User: How does this minibinder sit on its target, a cyclin from Rhodosorus marinus?

Target: MVNFEDQETMRLTGNDLVAGIAEVLRGSCCYDEDMSASSIPKRFFGMKKQEISLETYVNRLYRYLDCSNVAYITALVYLRRIQFLDPRCRLTYGNIHRLYATALLIAIKYHDDEHYSNKFCAQVFGMSGLAEINELEGLMLSLLGFRMSISQEEYYAHKIFIMRHMQTVTSANILPCKSNMPISVA

Starting binder: MSDDDLTEEEEDEIQRLAEKELYKELIRKFPRLGPSKLSPEEAQKQFNEIRERALREVREEFRRKKRR

Structure prediction before any mutation:
């Protein structure tokens, strides 16, 4: 049986995990020109745009929650399921912080035997308190139809997707590419 | 009266334990092959009912153990 743990050459932990998740989330956001058309509940939208980047925010979550790495990938799976179930649920820069944090909360509780309370997590997420995080949790569970389990295939596919994205960014920043620029089509 | 017997730290622990029981029940009730779609109102109502029950049961057990 394959665990969700990193045991082989395909490790995704620490700073690489944080950066990879942040880049995937950034790429998933559409420009929020028409927020009134989104089916995402209004409660997931922040009151004011903050100067905090997605990478800084995900790093904050990673640093303070002390949860399994599998939960971060699972949270991404949850957001993609929500979009699959209702394509009108558009991810935007206005809602992605609260959406990902809430998805992570649910993923932690699904995977980990030990977890922090909602009261503590609300502080880490930058939410106003227990009532707000409880409401967001219930809203997200309803968007998921209470389907919290993930398959080995879903986990692995998303892990590879994150890793390929990191390779593309690294190559663009560091490596001159000489041998793989074919011009021909097909 | 019974709420006056608990410290803030004790209430926080009760909340944490109730969240664990809530998720055990949600996983049992909604297995891997999930149910048909619930309306948002029905989904929220079921979530709140399970949450309230878990909280009540955990608080009662916590108080019973505290008296020993």
């Amino acid at each position: 049986m394959v665990n969700f743990e990193d045991q082989e050459t395909m490790r995704l932990t620490g700073n690489d995990l944080v950066a990879g998740i942040a880049e995937v989330l950034r790429g998933s956001c559409c420009y929020d020109e028409d927020m009134s058309a989104s089916s995402i509940p209004k409660r997931f939208f922040g009151m004011k745009k903050q100067e905090i980047s997605l990478e800084t925010y995900v790093n904050r979550l990673y640093r303070y929650l002390d949860c399994s790495n599998v939960a971060y990938i699972t949270a991404l799976v949850y957001l993609r399921r929500i979009q699959f179930l209702d394509p009108r649920c558009r991810l935007t820069y206005g809602n992605i912080h609260r959406l990902y944090a809430t998805a992570l909360l649910i993923a932690i509780k699904y995977h980990d035997d030990e977890h922090y309370s909602n009261k503590f997590c609300a502080q880490v997420f930058g939410m106003s308190g227990l009532a707000e995080i409880n409401e967001l949790e219930g809203l997200m569970l309803s968007l998921l139809g209470f389907r919290m389990s993930i398959s080995q295939e879903e986990y692995y596919a998303h892990k590879i997707f994150i890793m390929r994205h990191m390779q593309t960014v690294t190559s663009a920043n560091i490596l001159p590419c000489k041998s793989n620029m074919p011009i021909s089509v097909a | 009266m019974s709420d006056d017997d608990l410290t803030e730290e004790e209430e926080d622990e009760i909340q944490r334990l109730a969240e664990k029981e809530l998720y055990k029940e949600l996983i049992r009730k909604f297995p891997r092959l999930g149910p048909s779609k619930l309306s948002p109102e029905e989904a929220q109502k079921q979530f709140n009912e399970i949450r309230e029950r878990a909280l009540r049961e955990v608080r009662e057990e916590f108080r019973r153990k505290k008296r020993r």

Model: Two binder helices meet the cyclin. The first offers charged residues to the target's Lys109, Glu114 and Lys119, then Tyr23 and a hydrophobic stretch. The second lies along the target's helix around Gly138. Nothing here is measured; all structures and effects on binding are computed. Each candidate is compared with the baseline, the best design so far.

User: Does binding get worse or better with tryptophan in place of Gln15?

Model: Far worse, by prediction. Gln15 only grazes the target's Leu130, and the candidate cannot be placed reliably. The bulky ring may not fit, though the contacts don't establish that.

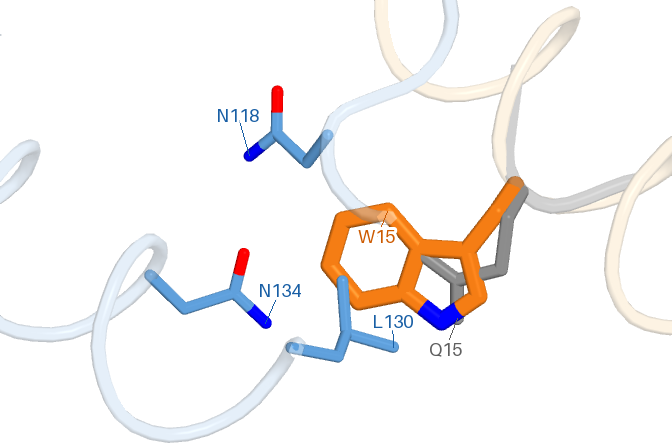
Tryptophan in place of Gln15, with the old side chain gray, the new one orange, and the target's Asn118, Leu130 and Asn134 blue. These views use one predicted model apiece and draw its polar contacts as dashes; a bond that most other predictions lack is treated as absent in the text.

User: Would a candidate with arginine in place of Tyr23, aspartate in place of Gly34, methionine in place of Phe47 and tyrosine in place of Arg51 beat the baseline?

Model: No, it is expected to fall far short. No dependable complex emerges. Tyr23 and Phe47 normally rest against the target's Ile106 and Leu141, respectively, so losing their rings may hurt, but no single swap can be blamed.

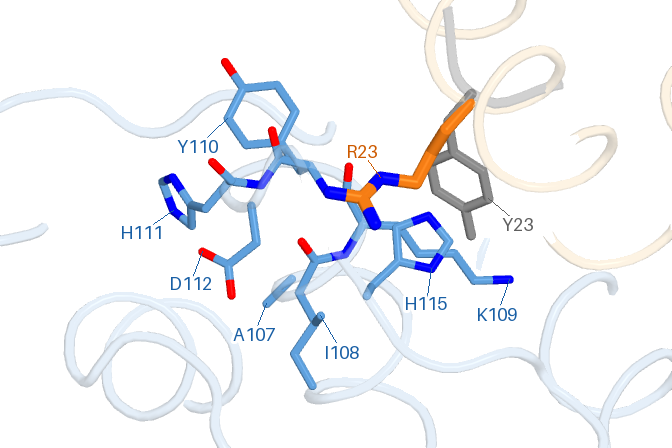
Arginine in place of Tyr23, overlaid on the baseline pose near the target's Lys109, Tyr110 and His115.

User: Is binding worse with glutamine in place of Asp12?

Model: Yes, much worse in the model. Asp12 forms a salt bridge with the target's Lys119, which neutral glutamine cannot do. With the candidate's placement uncertain, the cause stays open.

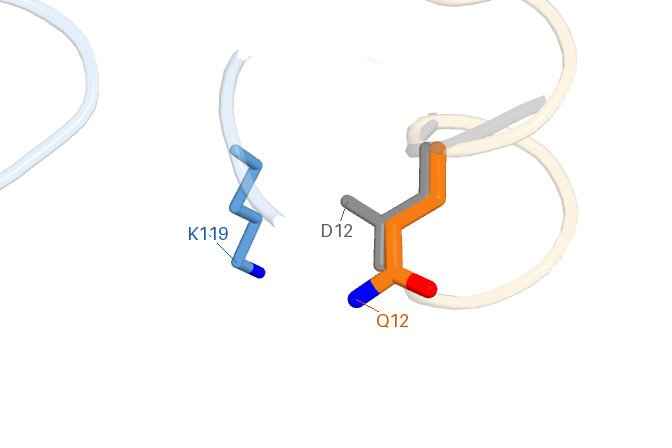
Glutamine in place of Asp12, overlaid on the baseline pose beside the target's Lys119.

User: Is complex formation favoured or disfavoured by glutamate in place of Leu26?

Model: Strongly disfavoured, as computed. Leu26 nestles against the target's Phe146 and Met148, while the candidate finds no convincing fit. That oily patch probably tolerates a charge poorly.

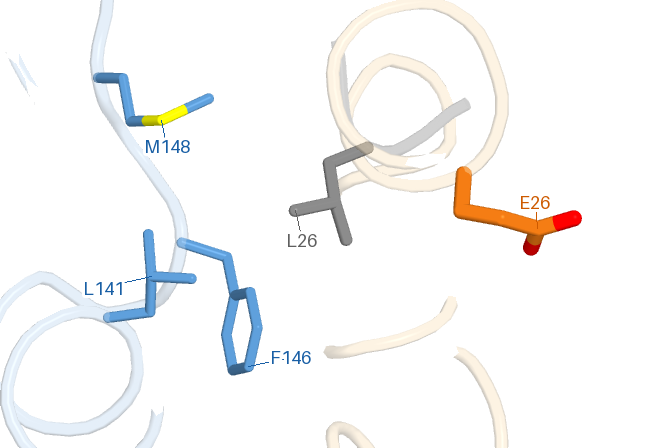
Glutamate in place of Leu26, with the target's Leu141, Phe146 and Met148.

User: Does phenylalanine in place of Tyr23 weaken or strengthen binding?

Model: It is predicted to weaken it. The ring keeps its packing partners but loses the hydrogen bond to the target's Glu137, suggesting that the hydroxyl matters. The binder's Glu19 also stops packing against the target's Lys109.

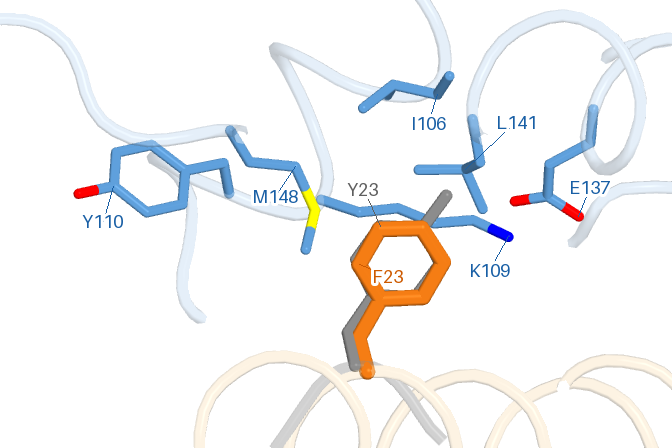
Phenylalanine in place of Tyr23, among the target's Ile106, Lys109, Glu137 and Met148.

User: Would leucine in place of Gln15, aspartate in place of Glu19, isoleucine in place of Leu26 and phenylalanine in place of Ile27 beat the baseline?

Model: Probably not; they are modelled as about even. On the target, Leu15 gains Ser117, while the shorter Asp19 keeps its bridge to Lys109 but loses Asn118. Phe27 takes over the target's Met148 from position 26. Bridges to the target's Lys119 and Glu114 disappear, so gains and losses may cancel.

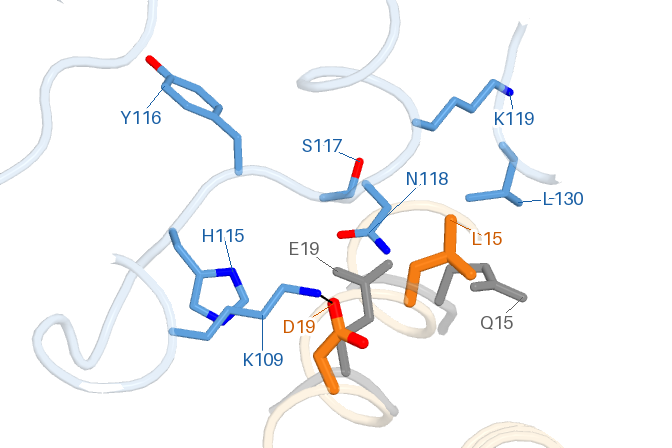
Aspartate in place of Glu19 and leucine in place of Gln15, near the target's Lys109, Ser117 and Asn118.

User: Is the candidate with alanine in place of Arg16 worse than the baseline?

Model: No, predicted binding is about equivalent. Alanine gives up a salt bridge to the target's Glu114 and only brushes its Ser117, so those contacts seem dispensable.

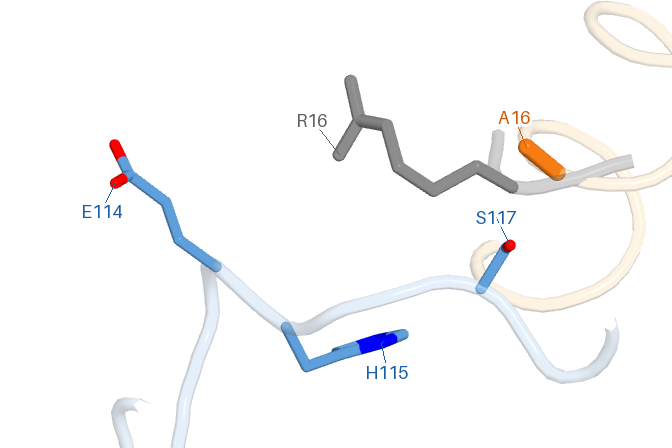
Alanine in place of Arg16, with the target's Glu114, His115 and Ser117.

User: Does glutamine in place of Tyr23 favour or disfavour the complex?

Model: It heavily disfavours it in the model. No reliable arrangement appears. Glutamine can form hydrogen bonds, but presumably cannot replace a ring lying against the target's Ile106, Lys109 and Met148.

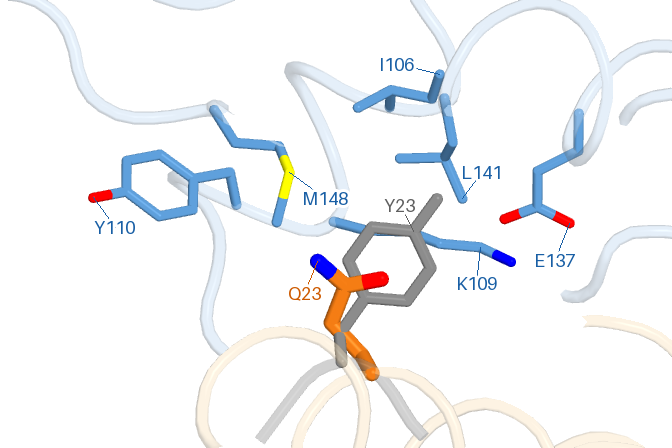
Glutamine in place of Tyr23, among the target's Ile106, Lys109, Glu137 and Met148.

User: Does binding get worse or better with serine in place of Asp12?

Model: Worse, by prediction. Serine makes no lasting contact, and the target's Lys119 loses its bridges to both Asp12 and Glu8 of the binder. The small side chain may leave this end of the helix less well held.

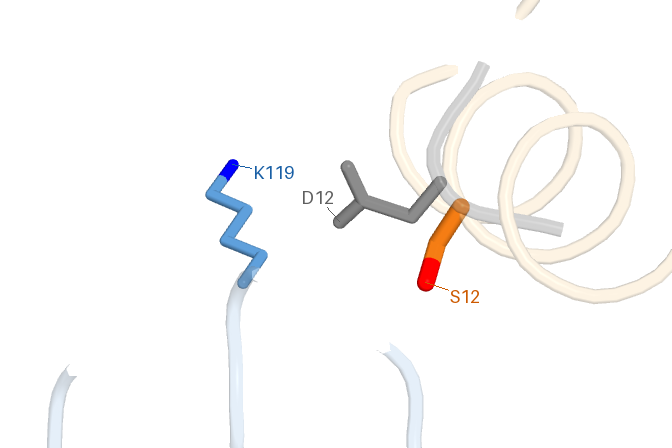
Serine in place of Asp12, beside the target's Lys119.

User: Would glutamate in place of Lys20, asparagine in place of Phe30, tyrosine in place of Arg32 and serine in place of Ala43 beat the baseline?

Model: No, computed binding falls far short. Positions 30 and 43 lose their packing against the target's Phe146, and position 20 nearly leaves its His115. Reduced hydrophobic cover is a plausible cause, though the swaps' effects cannot be separated.

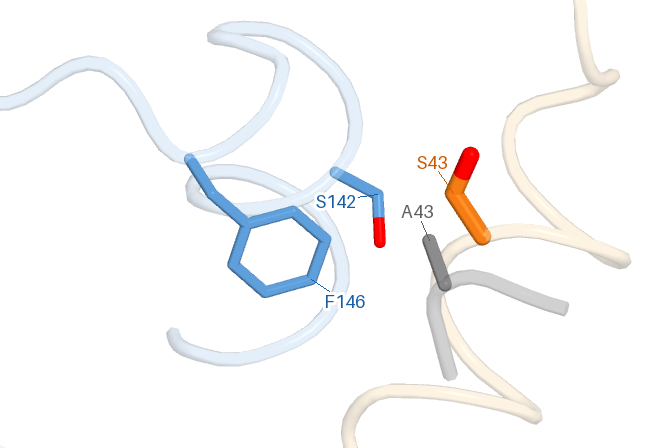
Serine in place of Ala43, with the target's Ser142 and Phe146.

User: Is binding worse with asparagine in place of Lys20?

Model: Yes, it is expected to be worse. Packing against the target's His115 gives way to a hydrogen bond. Lysine's long chain may be worth more than that bond and the new contacts made by the binder's loop.

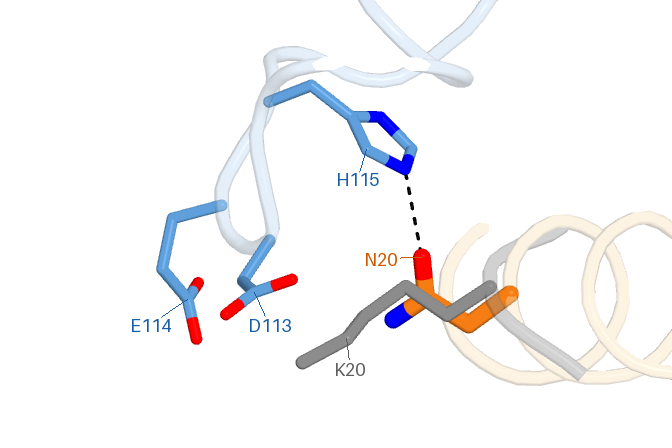
Asparagine in place of Lys20, near the target's Asp113, Glu114 and His115.

User: Is complex formation favoured or disfavoured by tyrosine in place of Phe47?

Model: Favoured, as modelled. The ring stays against the target's Gly138 and Leu141, leaves Phe146, and gains packing and a hydrogen bond with Glu137. Giving that carboxylate a second hydroxyl partner probably helps. Tyr47 joins the baseline, the first swap carried forward.

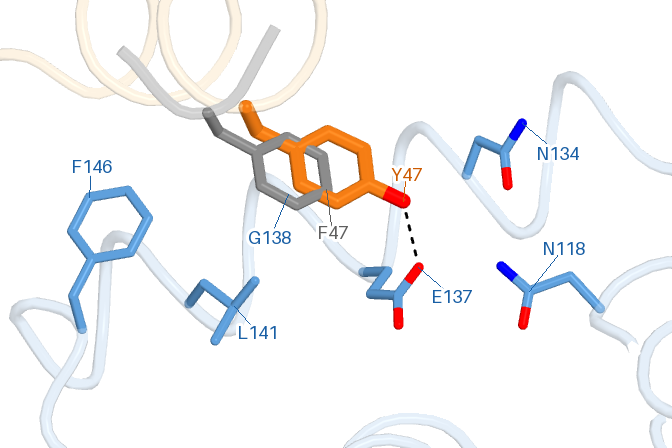
Tyrosine in place of Phe47, with the target's Glu137, Gly138 and Leu141.

User: Does binding get worse or better with asparagine in place of Arg16, asparagine in place of Tyr23, leucine in place of Tyr47 and histidine in place of Arg51?

Model: Far worse, the model indicates. The candidate has no trustworthy placement. Both tyrosines that bond to the target's Glu137 are gone, a likely contributor, although the other swaps may share the cost.

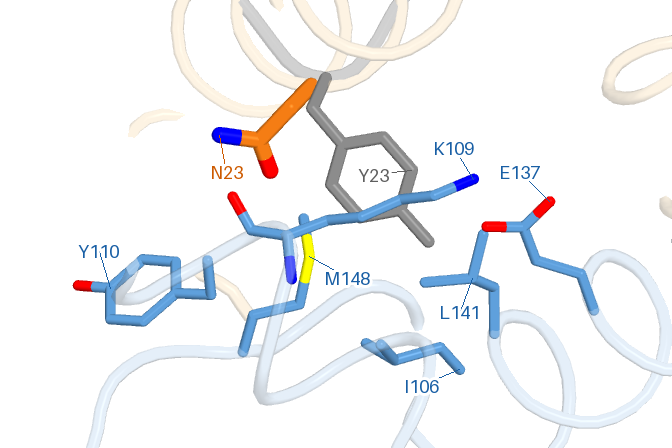
Asparagine in place of Tyr23, overlaid on the baseline pose near the target's Ile106, Lys109 and Glu137.

User: If built, would a candidate with proline in place of Gln15 beat the baseline?

Model: No, it is predicted to trail badly. Pro15 holds no contact, and the binder's Glu19 loses its hydrogen bond to the target's Asn118 backbone and sits near the target's like-charged Glu137. Proline, lacking a backbone NH, probably distorts the helix.

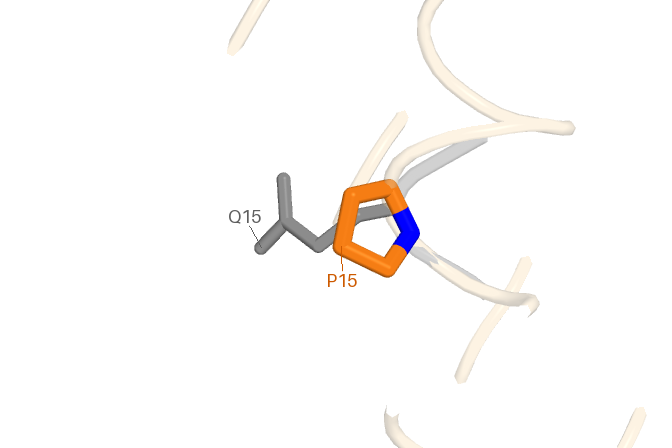
Proline in place of Gln15, with the old binder overlaid on the new pose.

User: Is binding worse with methionine in place of Pro40?

Model: No, it is computed to be better. Proline merely skims the target's Ser142, whereas methionine lies across Leu139, Ser142 and Leu143. Its flexible, nonpolar chain seems to suit those leucines. Met40 is kept, even though the binder's Asp12 trades the target's Lys119 for a hydrogen bond to its Ser117.

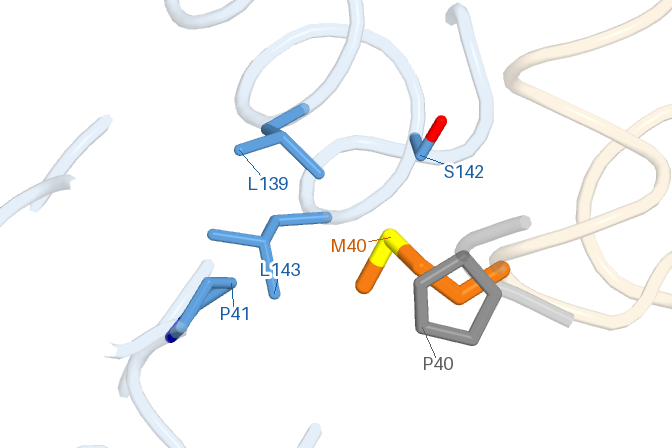
Methionine in place of Pro40, with the target's Leu139, Ser142 and Leu143.

User: Is the complex favoured or disfavoured by histidine in place of Asp12, glycine in place of Pro31, arginine in place of Leu33 and methionine in place of Gln44?

Model: Favoured, by prediction. His12 meets the target's Tyr116 and hydrogen-bonds to its Ser117 backbone. Met44 loses a hydrogen bond but adds packing against the target's Glu135. Gly31 and Arg33 hardly engage, yet nearby Pro35 and Ser36 now reach the target's Arg147 and Gly145, perhaps because the loop resettles. All four swaps are kept, with none credited alone.

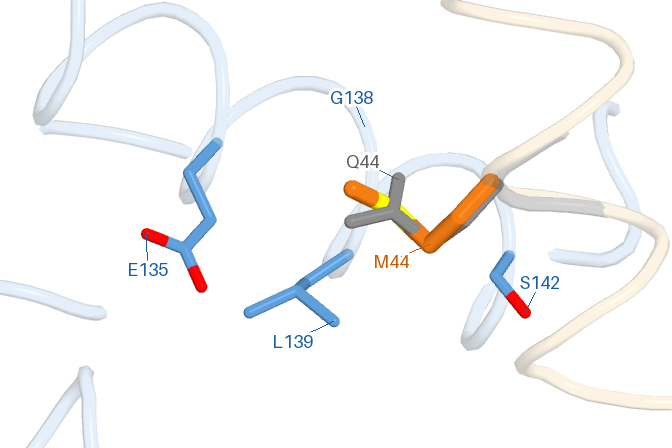
Methionine in place of Gln44, near the target's Glu135, Gly138 and Leu139.

User: Which design is best overall?

Model: The one carrying His12, Gly31, Arg33, Met40, Met44 and Tyr47. Its predicted binding is far better than the starting design's, and its interface is modelled with confidence.

Final binder: MSDDDLTEEEEHEIQRLAEKELYKELIRKFGRRGPSKLSMEEAMKQYNEIRERALREVREEFRRKKRR

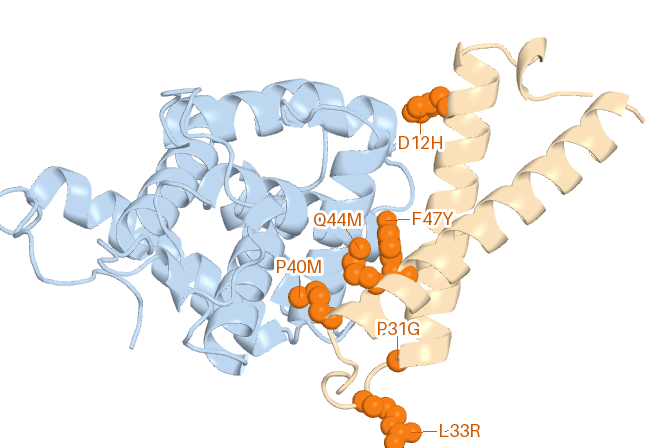
The whole final complex, with the target pale blue, the binder pale orange and the changed side chains as orange spheres.

User: What does this target want from a binder?

Model: The predictions favour tyrosines at binder positions 23 and 47, each packing its ring and hydrogen-bonding to the target's Glu137. They favour nonpolar side chains at 26, 27, 30 and 43 over the target's Phe146 and Tyr110, and methionine at 40, possibly also 44, by its Leu139.

On the polar side, the best design keeps an acid at 19 for the target's Lys109 and a long lysine at 20 for its His115. Position 12 accepts aspartate or, alongside other swaps, histidine, but fares poorly with glutamine or serine. Arg16's salt bridge appears optional.

The predictions argue against replacing Tyr23, putting charged or polar groups against the target's Phe146, and placing proline or tryptophan at binder position 15.